Side-chain replacements in a minibinder against UPF0102 protein GYB67_16230

The site on UPF0102 protein GYB67_16230, from Chloroflexota, posed a mixed chemical problem. Aromatic and aliphatic side chains lay among aspartates and stretches of loop and strand, so a binder had to cover greasy surface without leaving polar groups buried and unpartnered.

Target sequence: MSTQTTGQIGERLARQHLRSQGYQILATNWRCAEGELDIVARQAETIVFVEVRARRAPTTESALVSIDPRKQEQLAKLAYLYLDAHDLDSAAWRIDVIAVAIPRAGAAIVEQVVNALDW

Starting 79-residue minibinder: MELSEEEKERLEKAERLGKRMAFIAYKKGIKPSGIAEEAKKIIRETEDLEEIVERLLDLAREALGLGEEEVRKLRKIVE

In silico complex, binder last:
Amino acid sequence: MSTQTTGQIGERLARQHLRSQGYQILATNWRCAEGELDIVARQAETIVFVEVRARRAPTTESALVSIDPRKQEQLAKLAYLYLDAHDLDSAAWRIDVIAVAIPRAGAAIVEQVVNALDW
Amino acid sequence: MELSEEEKERLEKAERLGKRMAFIAYKKGIKPSGIAEEAKKIIRETEDLEEIVERLLDLAREALGLGEEEVRKLRKIVE
């Protein structure tokens, strides 16, 4: 893969970030009929669903703008589907956002917002 | 101003119960966001965890149609 989209770069950087923080990656781009979850991870006993938002920008500000209610509802539904499919209906879980800013020059900036979305 | 660690743990238990109820709604074909919104309202507006639990279980009976055996299982989430 010699060329990557902004989204692909963002997801790679998000996975690297999560691993560096001690998370275990359980799935990437988990797909079902209702849509796709970017990253499913585990922190200790908690299942963490991560929505990755990447932008070509100097800061993460634009990537951290609130997600509209329809997308938030979709993410919660996808979380339920994942938990059901893996017999994890008793697990603690949450939804995080990882924002990735890719400036014209310099290193990308990665920010994780824990428990960023409602259930 | 700030919640104690014990208060945070109690609220996390209440939220876990609400999340499980929304999951049950999903499995029954009931819109989970409606259950979630009602559960969050109860959690925000009520100070006492035991009262939160009772109100959430009432919601489970009324909105999800759960019988007493199912309700007993839900109660164990916060015990």

Every structure and binding effect described here was computed, and none was measured. In the starting model, the binder's first helix ran past target Tyr80 and the segment from Asp89 to Trp93, while its second helix reached target Tyr80, Asp118 and Trp119. All replacements were in the binder, and each variant was made from and compared with the running best, initially the starting design.

1. Aspartate in place of Gly18 and asparagine in place of Lys19 gave a large predicted loss. In the binder's first helix, Gly18 had grazed target Trp119, while Lys19 had rested on that ring and hydrogen-bonded to the backbone of target Trp93. The variant had no reliable pose. Asparagine may have been too short for the bond, and a carboxylate poorly suited to the ring's surroundings.

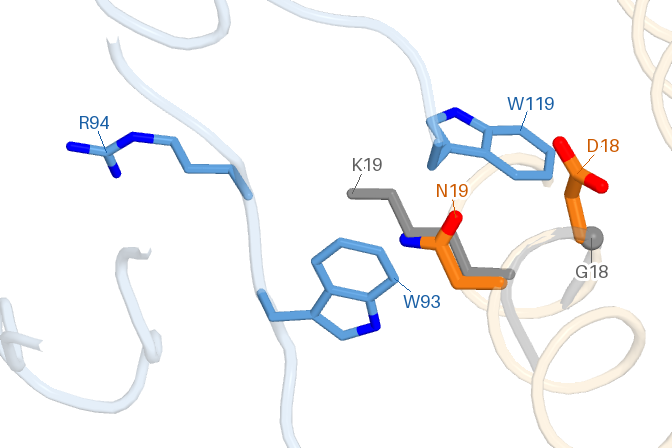
Asparagine in place of Lys19 and aspartate in place of Gly18, overlaid on the earlier pose, with old side chains gray, new ones orange and target Trp93, Arg94 and Trp119 blue. Here and below, any dashes link polar atoms that lie close in one sampled model; the text goes by what most predictions agree on, which may be fewer bonds.

2. With lysine in place of Tyr26 and glutamine in place of Pro32, predicted affinity decreased sharply. Both original residues, one from each helix, had lain against target Tyr80, and binder Tyr26 had also met target Leu81. The complex could not be modelled with confidence, perhaps because flexible polar side chains covered this hydrophobic patch poorly.

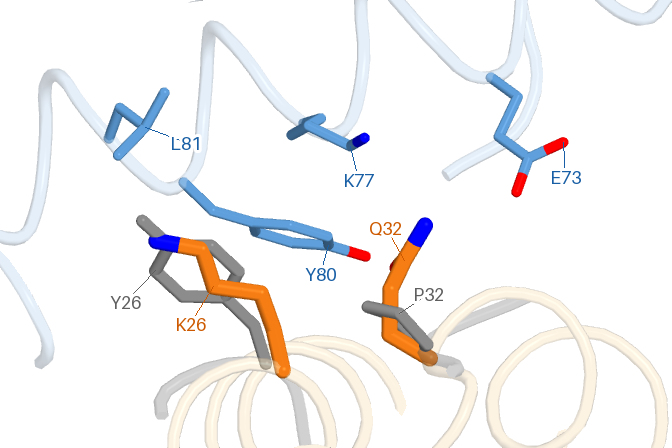
Lysine in place of Tyr26 and glutamine in place of Pro32, overlaid on the earlier pose beside target Tyr80 and Leu81.

3. Lysine in place of Ala22 and valine in place of Lys40 brought a large predicted loss. Binder Ala22 had just reached target Tyr80. Binder Lys40 had lain against target Asp118 and Trp119, forming a salt bridge to the first and a hydrogen bond to the backbone of the second. No dependable pose emerged. Valine could supply neither polar interaction, and the new lysine may have crowded the tyrosine.

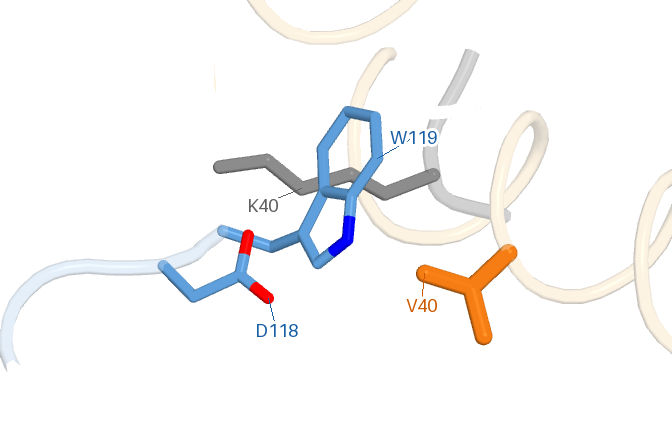
Valine in place of Lys40, with target Asp118 and Trp119.

4. With phenylalanine in place of Tyr26 and lysine in place of Ser33, predicted affinity increased. Binder Phe26 kept the contacts with target Tyr80 and Leu81 and added Asp84, while binder Arg16 gained a hydrogen bond to the backbone of target Ser90. Position 33 only brushed target Glu73 before and after. A ring without a hydroxyl may have suited the patch better, although neither replacement was tested alone. This variant became the running best.

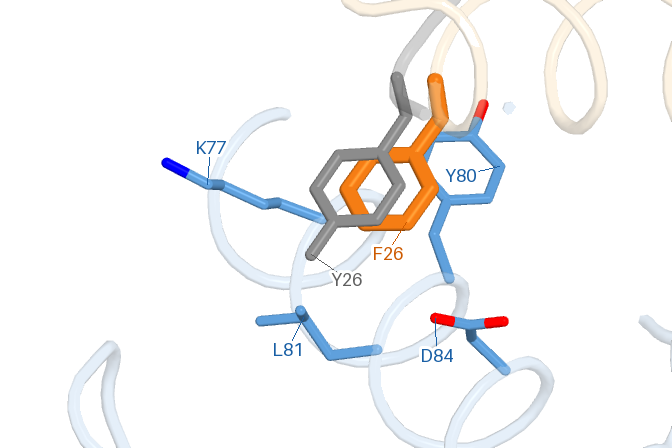
Phenylalanine in place of Tyr26, with target Tyr80, Leu81 and Asp84.

5. Alanine in place of Phe23 and glutamate in place of Lys40 produced a large predicted loss. Binder Phe23 had spanned target Tyr80, Leu83, Asp84 and Asp89, and binder Lys40 had paired with target Asp118. The variant's placement was uncertain. A methyl group probably left the ring's space unfilled, and glutamate could have repelled the aspartate.

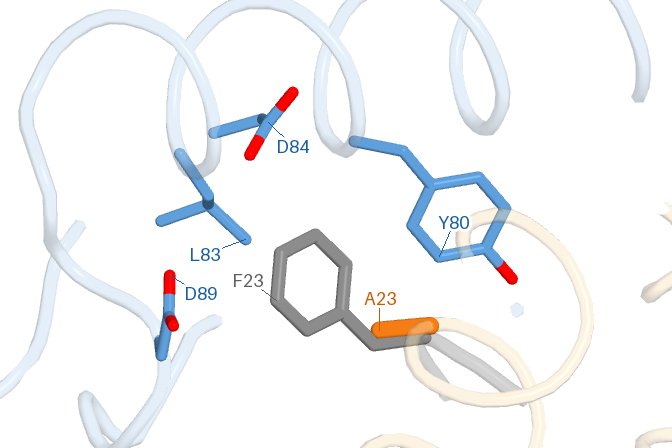
Alanine in place of Phe23, overlaid on the earlier pose beside target Tyr80, Leu83, Asp84 and Asp89.

6. Tyrosine in place of Phe23 and leucine in place of Pro32 decreased predicted affinity greatly. Binder Tyr23 lost the contact with target Leu83, while binder Leu32 still met target Tyr80. The salt bridge to target Asp89 passed from binder Lys27 to Arg20. These modest shifts did not readily explain so large a loss, though the added hydroxyl may have unseated the ring.

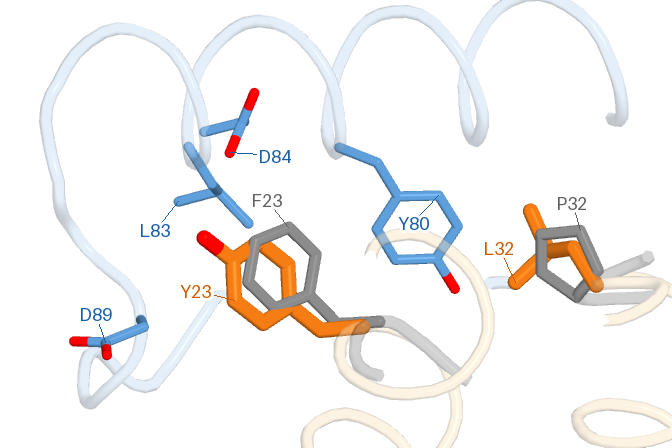
Tyrosine in place of Phe23 and leucine in place of Pro32, with target Tyr80, Leu83, Asp84 and Asp89.

7. For tyrosine in place of Glu15 and lysine in place of Phe23, the predicted loss was large. Binder Glu15 had only skimmed target Asn115 and Trp119, whereas binder Phe23 had been seated against target Tyr80 and Leu83. Losing that ring seemed the likelier cause, but there was no trustworthy pose to inspect.

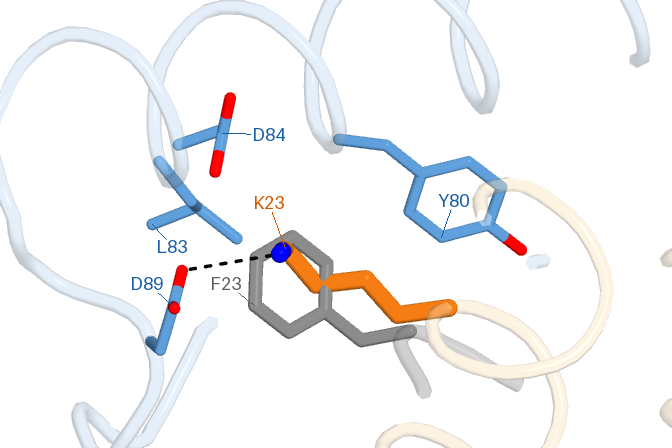
Lysine in place of Phe23, with target Tyr80, Leu83, Asp84 and Asp89.

8. Phenylalanine in place of Pro32 and tryptophan in place of Ala39 led to a steep decrease in predicted affinity. On the binder's second helix, Pro32 had leaned on target Tyr80 and Ala39 had lightly touched target Trp119. The prediction settled on no clear arrangement, suggesting that this face had little room for large rings.

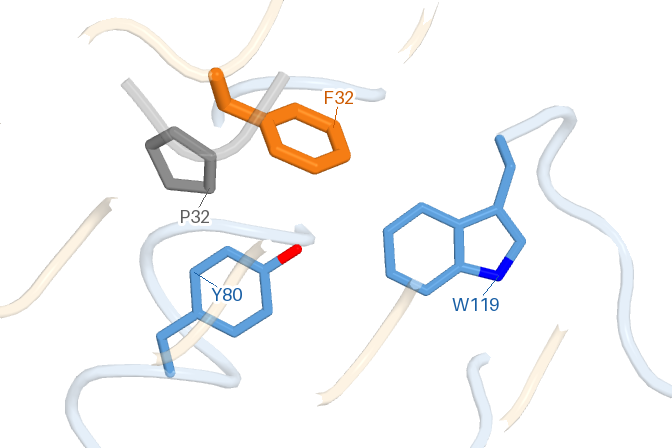
Phenylalanine in place of Pro32, with target Tyr80 and Trp119.

9. Proline in place of Glu2, histidine in place of Arg16 and glutamate in place of Arg20 gave a predicted gain. Binder His16 kept arginine's contact with target Ala92 and its bond to the Ser90 backbone, and added packing and a backbone hydrogen bond at target Ala91. Binder position 20 shifted its packing and backbone bond from target Asp89 to Ser90, although its new negative charge lay near that aspartate. Binder Phe23 lost touch with target Asp89, and position 2, in a binder loop, had no lasting contact in either form. The shorter side chains may have fitted the target loop more closely. All three replacements were carried forward.

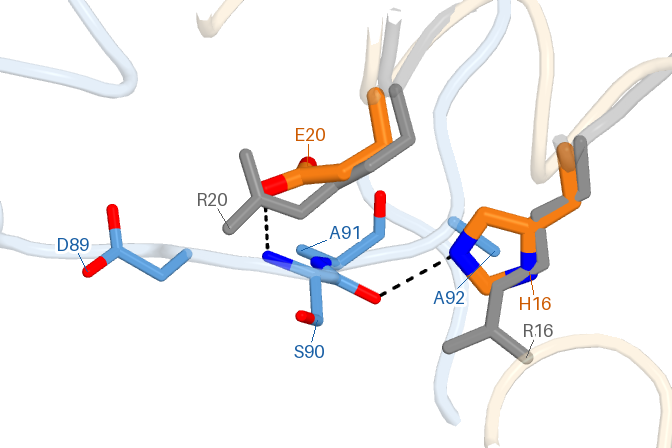
Histidine in place of Arg16 and glutamate in place of Arg20, with target Asp89, Ser90, Ala91 and Ala92.

10. With lysine in place of Glu15 and proline in place of Gly34, predicted affinity decreased. Binder position 15 went from grazing target Asn115 and Trp119 to grazing only the latter, and position 34 stayed off the interface. The like-charge approach of binder Glu20 to target Asp89 disappeared, so the contacts did not explain the loss. Proline may have strained the second helix.

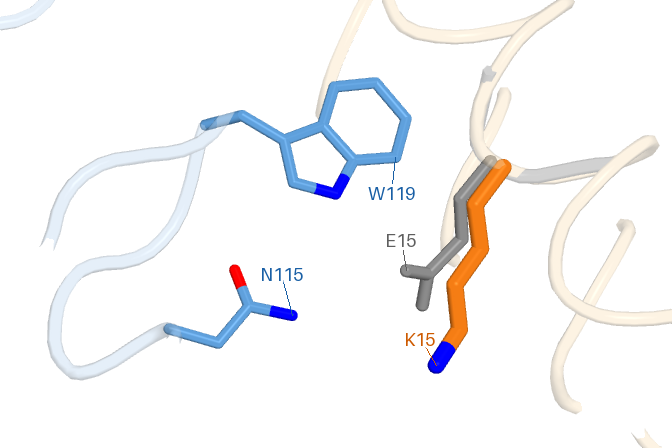
Lysine in place of Glu15, with target Asn115 and Trp119.

11. Arginine in place of His16 and histidine in place of Glu20 resulted in a predicted loss. Binder Arg16 held the backbone bond to target Ser90 but gave up Ala91 and Ala92. Position 20 moved from target Ser90 to Asp89, which binder Phe23 also regained. Close contact along target Ser90 to Ala92 therefore appeared more useful than packing against Asp89.

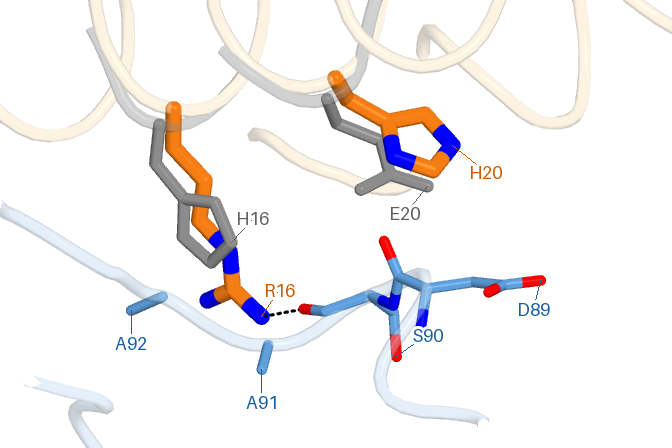
Arginine in place of His16 and histidine in place of Glu20, with target Asp89, Ser90, Ala91 and Ala92.

12. Arginine in place of Glu20, threonine in place of Phe26 and glutamate in place of Lys33 sharply decreased predicted affinity. No credible pose remained. Arginine at binder position 20 had been compatible with earlier poses, so suspicion fell on the other two: threonine would cover less of target Tyr80 and Leu81, and glutamate could bring a like charge toward target Glu73.

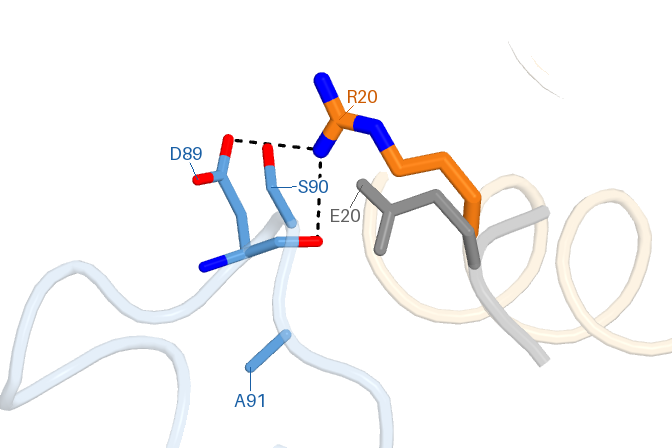
Arginine in place of Glu20, with target Asp89, Ser90 and Ala91.

13. Tyrosine in place of Lys19, serine in place of Glu20 and arginine in place of Phe23 gave a large predicted loss. The first two originals had bonded to the backbone of target Trp93 and Ser90, respectively, and the third had covered target Tyr80, Leu83 and Asp84. With so much of the first helix's contact face altered and no reliable model of the complex, the causes could not be separated.

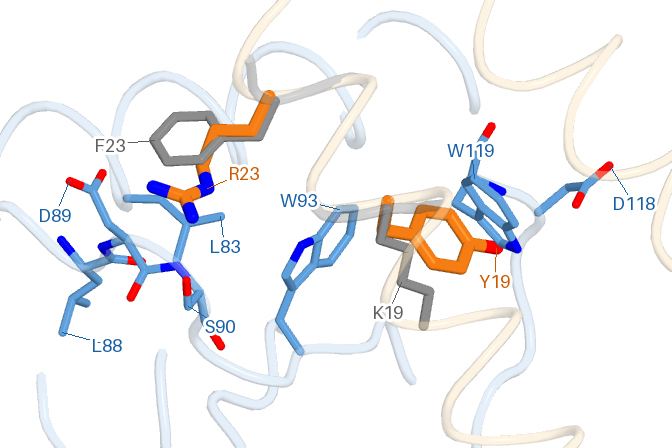
Arginine in place of Phe23 and tyrosine in place of Lys19, overlaid on the earlier pose beside target Leu83, Asp89, Trp93 and Trp119.

14. Lysine in place of Glu15 and leucine in place of Met21 yielded a predicted gain. Where glutamate had made only glancing contact, binder Lys15 lay against target Trp119 and hydrogen-bonded to its backbone. Binder Ala39 and Ile43 also closed on that tryptophan. Binder Lys40 traded its salt bridge to target Asp118 and backbone bond to Trp119 for a backbone bond to target Leu117, and the charge of binder Glu20 no longer sat near target Asp89. Position 21 had no steady target contact before or after. Since Lys15 had also appeared in variant 10, its effect seemed to depend on context: leucine may have adjusted the binder's own packing, or the earlier proline may have masked a benefit. Both replacements were kept.

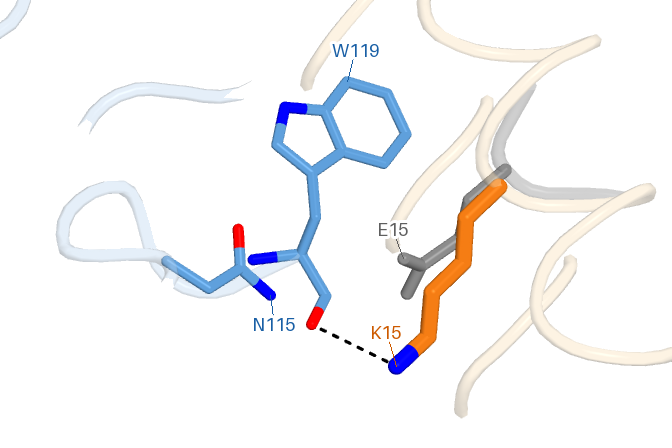
Lysine in place of Glu15, with target Asn115 and Trp119.

15. With phenylalanine in place of Glu20, arginine in place of Ala22 and threonine in place of Pro32, the predicted loss was large. Binder Glu20 had engaged target Ser90, while binder Ala22 and Pro32 had both sat against target Tyr80. The variant could not be placed reliably. As in variant 3, a long, charged side chain at position 22 may have been hard to accommodate.

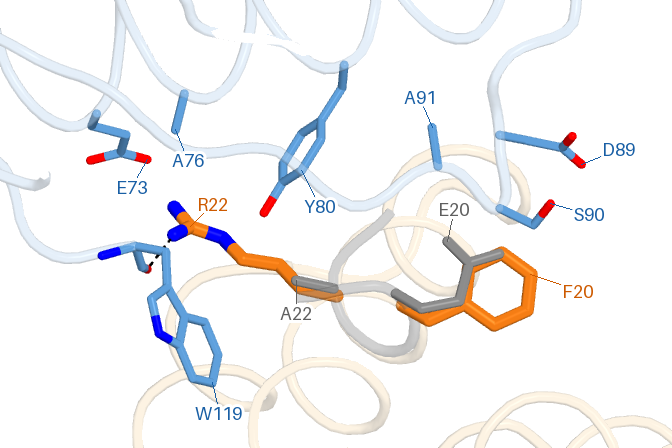
Arginine in place of Ala22 and phenylalanine in place of Glu20, with target Tyr80, Asp89, Ser90 and Trp119.

16. Valine in place of Lys19 and tyrosine in place of Phe23 greatly decreased predicted affinity. The binding geometry was left uncertain. Valine's side chain could not reproduce lysine's bond to the backbone of target Trp93 and probably fell short of target Trp119. Tyrosine may again have fitted poorly beside target Leu83.

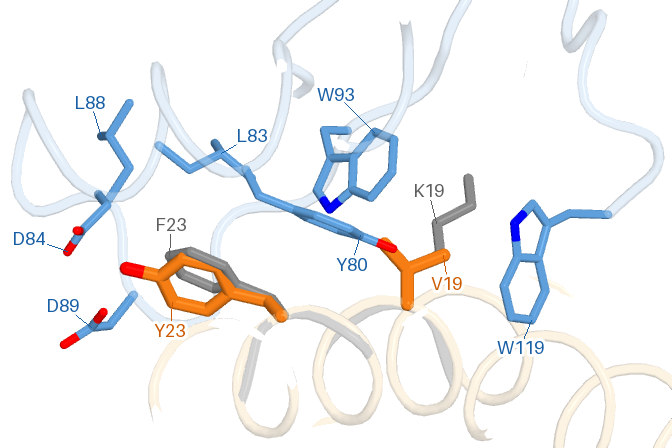
Tyrosine in place of Phe23 and valine in place of Lys19, overlaid on the earlier pose beside target Tyr80, Leu83, Trp93 and Trp119.

17. Tyrosine in place of Glu20 and leucine in place of Phe23 brought a predicted loss. Binder Tyr20 lay against target Asp89 and Ser90 but lacked glutamate's backbone bond. Binder Leu23 retained target Tyr80 and Leu83 and exchanged Asp84 for Asp89, while binder Lys27 gained a salt bridge to target Asp84. The loss was milder than in other variants altering position 23, perhaps because leucine preserved much of the hydrophobic contact.

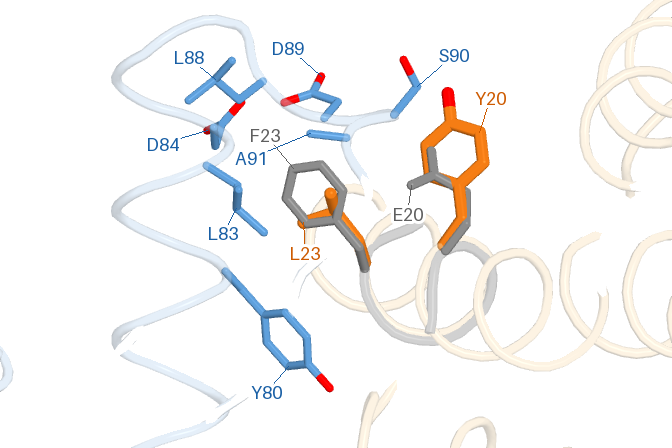
Leucine in place of Phe23 and tyrosine in place of Glu20, with target Tyr80, Leu83, Asp84, Asp89 and Ser90.

Variant 14 was the best overall, with a confidently modelled interface and a large predicted gain over the start. It carried the new binder residues Pro2, Lys15, His16, Glu20, Leu21, Phe26 and Lys33.

Final sequence: MPLSEEEKERLEKAKHLGKELAFIAFKKGIKPKGIAEEAKKIIRETEDLEEIVERLLDLAREALGLGEEEVRKLRKIVE

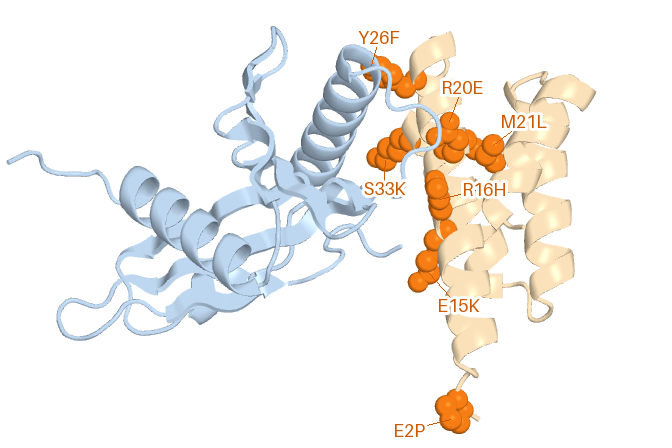
The whole final complex, with the target pale blue, the binder pale orange and side chains that differ from the start as orange spheres.

Because replacements always came in groups, the preferences at single positions remained inferences. The predictions favored nonpolar rings at binder positions 23 and 26, with phenylalanines covering target Tyr80, Leu81 and Leu83, and compact binder Ala22 and Pro32 alongside. Around target Trp119 they favored small or aliphatic side chains, binder Ala36, Ala39 and Ile43, together with lysines at 15, 19 and 40, which could both rest on the tryptophan and hydrogen-bond to nearby target backbone. Along target Ser90 to Ala92 they favored backbone hydrogen bonds from binder His16 and Glu20.

The predictions disfavored variants that put charged, tiny or hydroxyl-bearing side chains at binder position 23, polar nonaromatic ones at 26, long cations at 22, large rings at 32 and 39, or proline at 34, as well as those that gave up Lys19, Pro32 or Lys40. Overall, they favored snug cover of target Tyr80 and Trp119, bordered by hydrogen bonds to the target's backbone.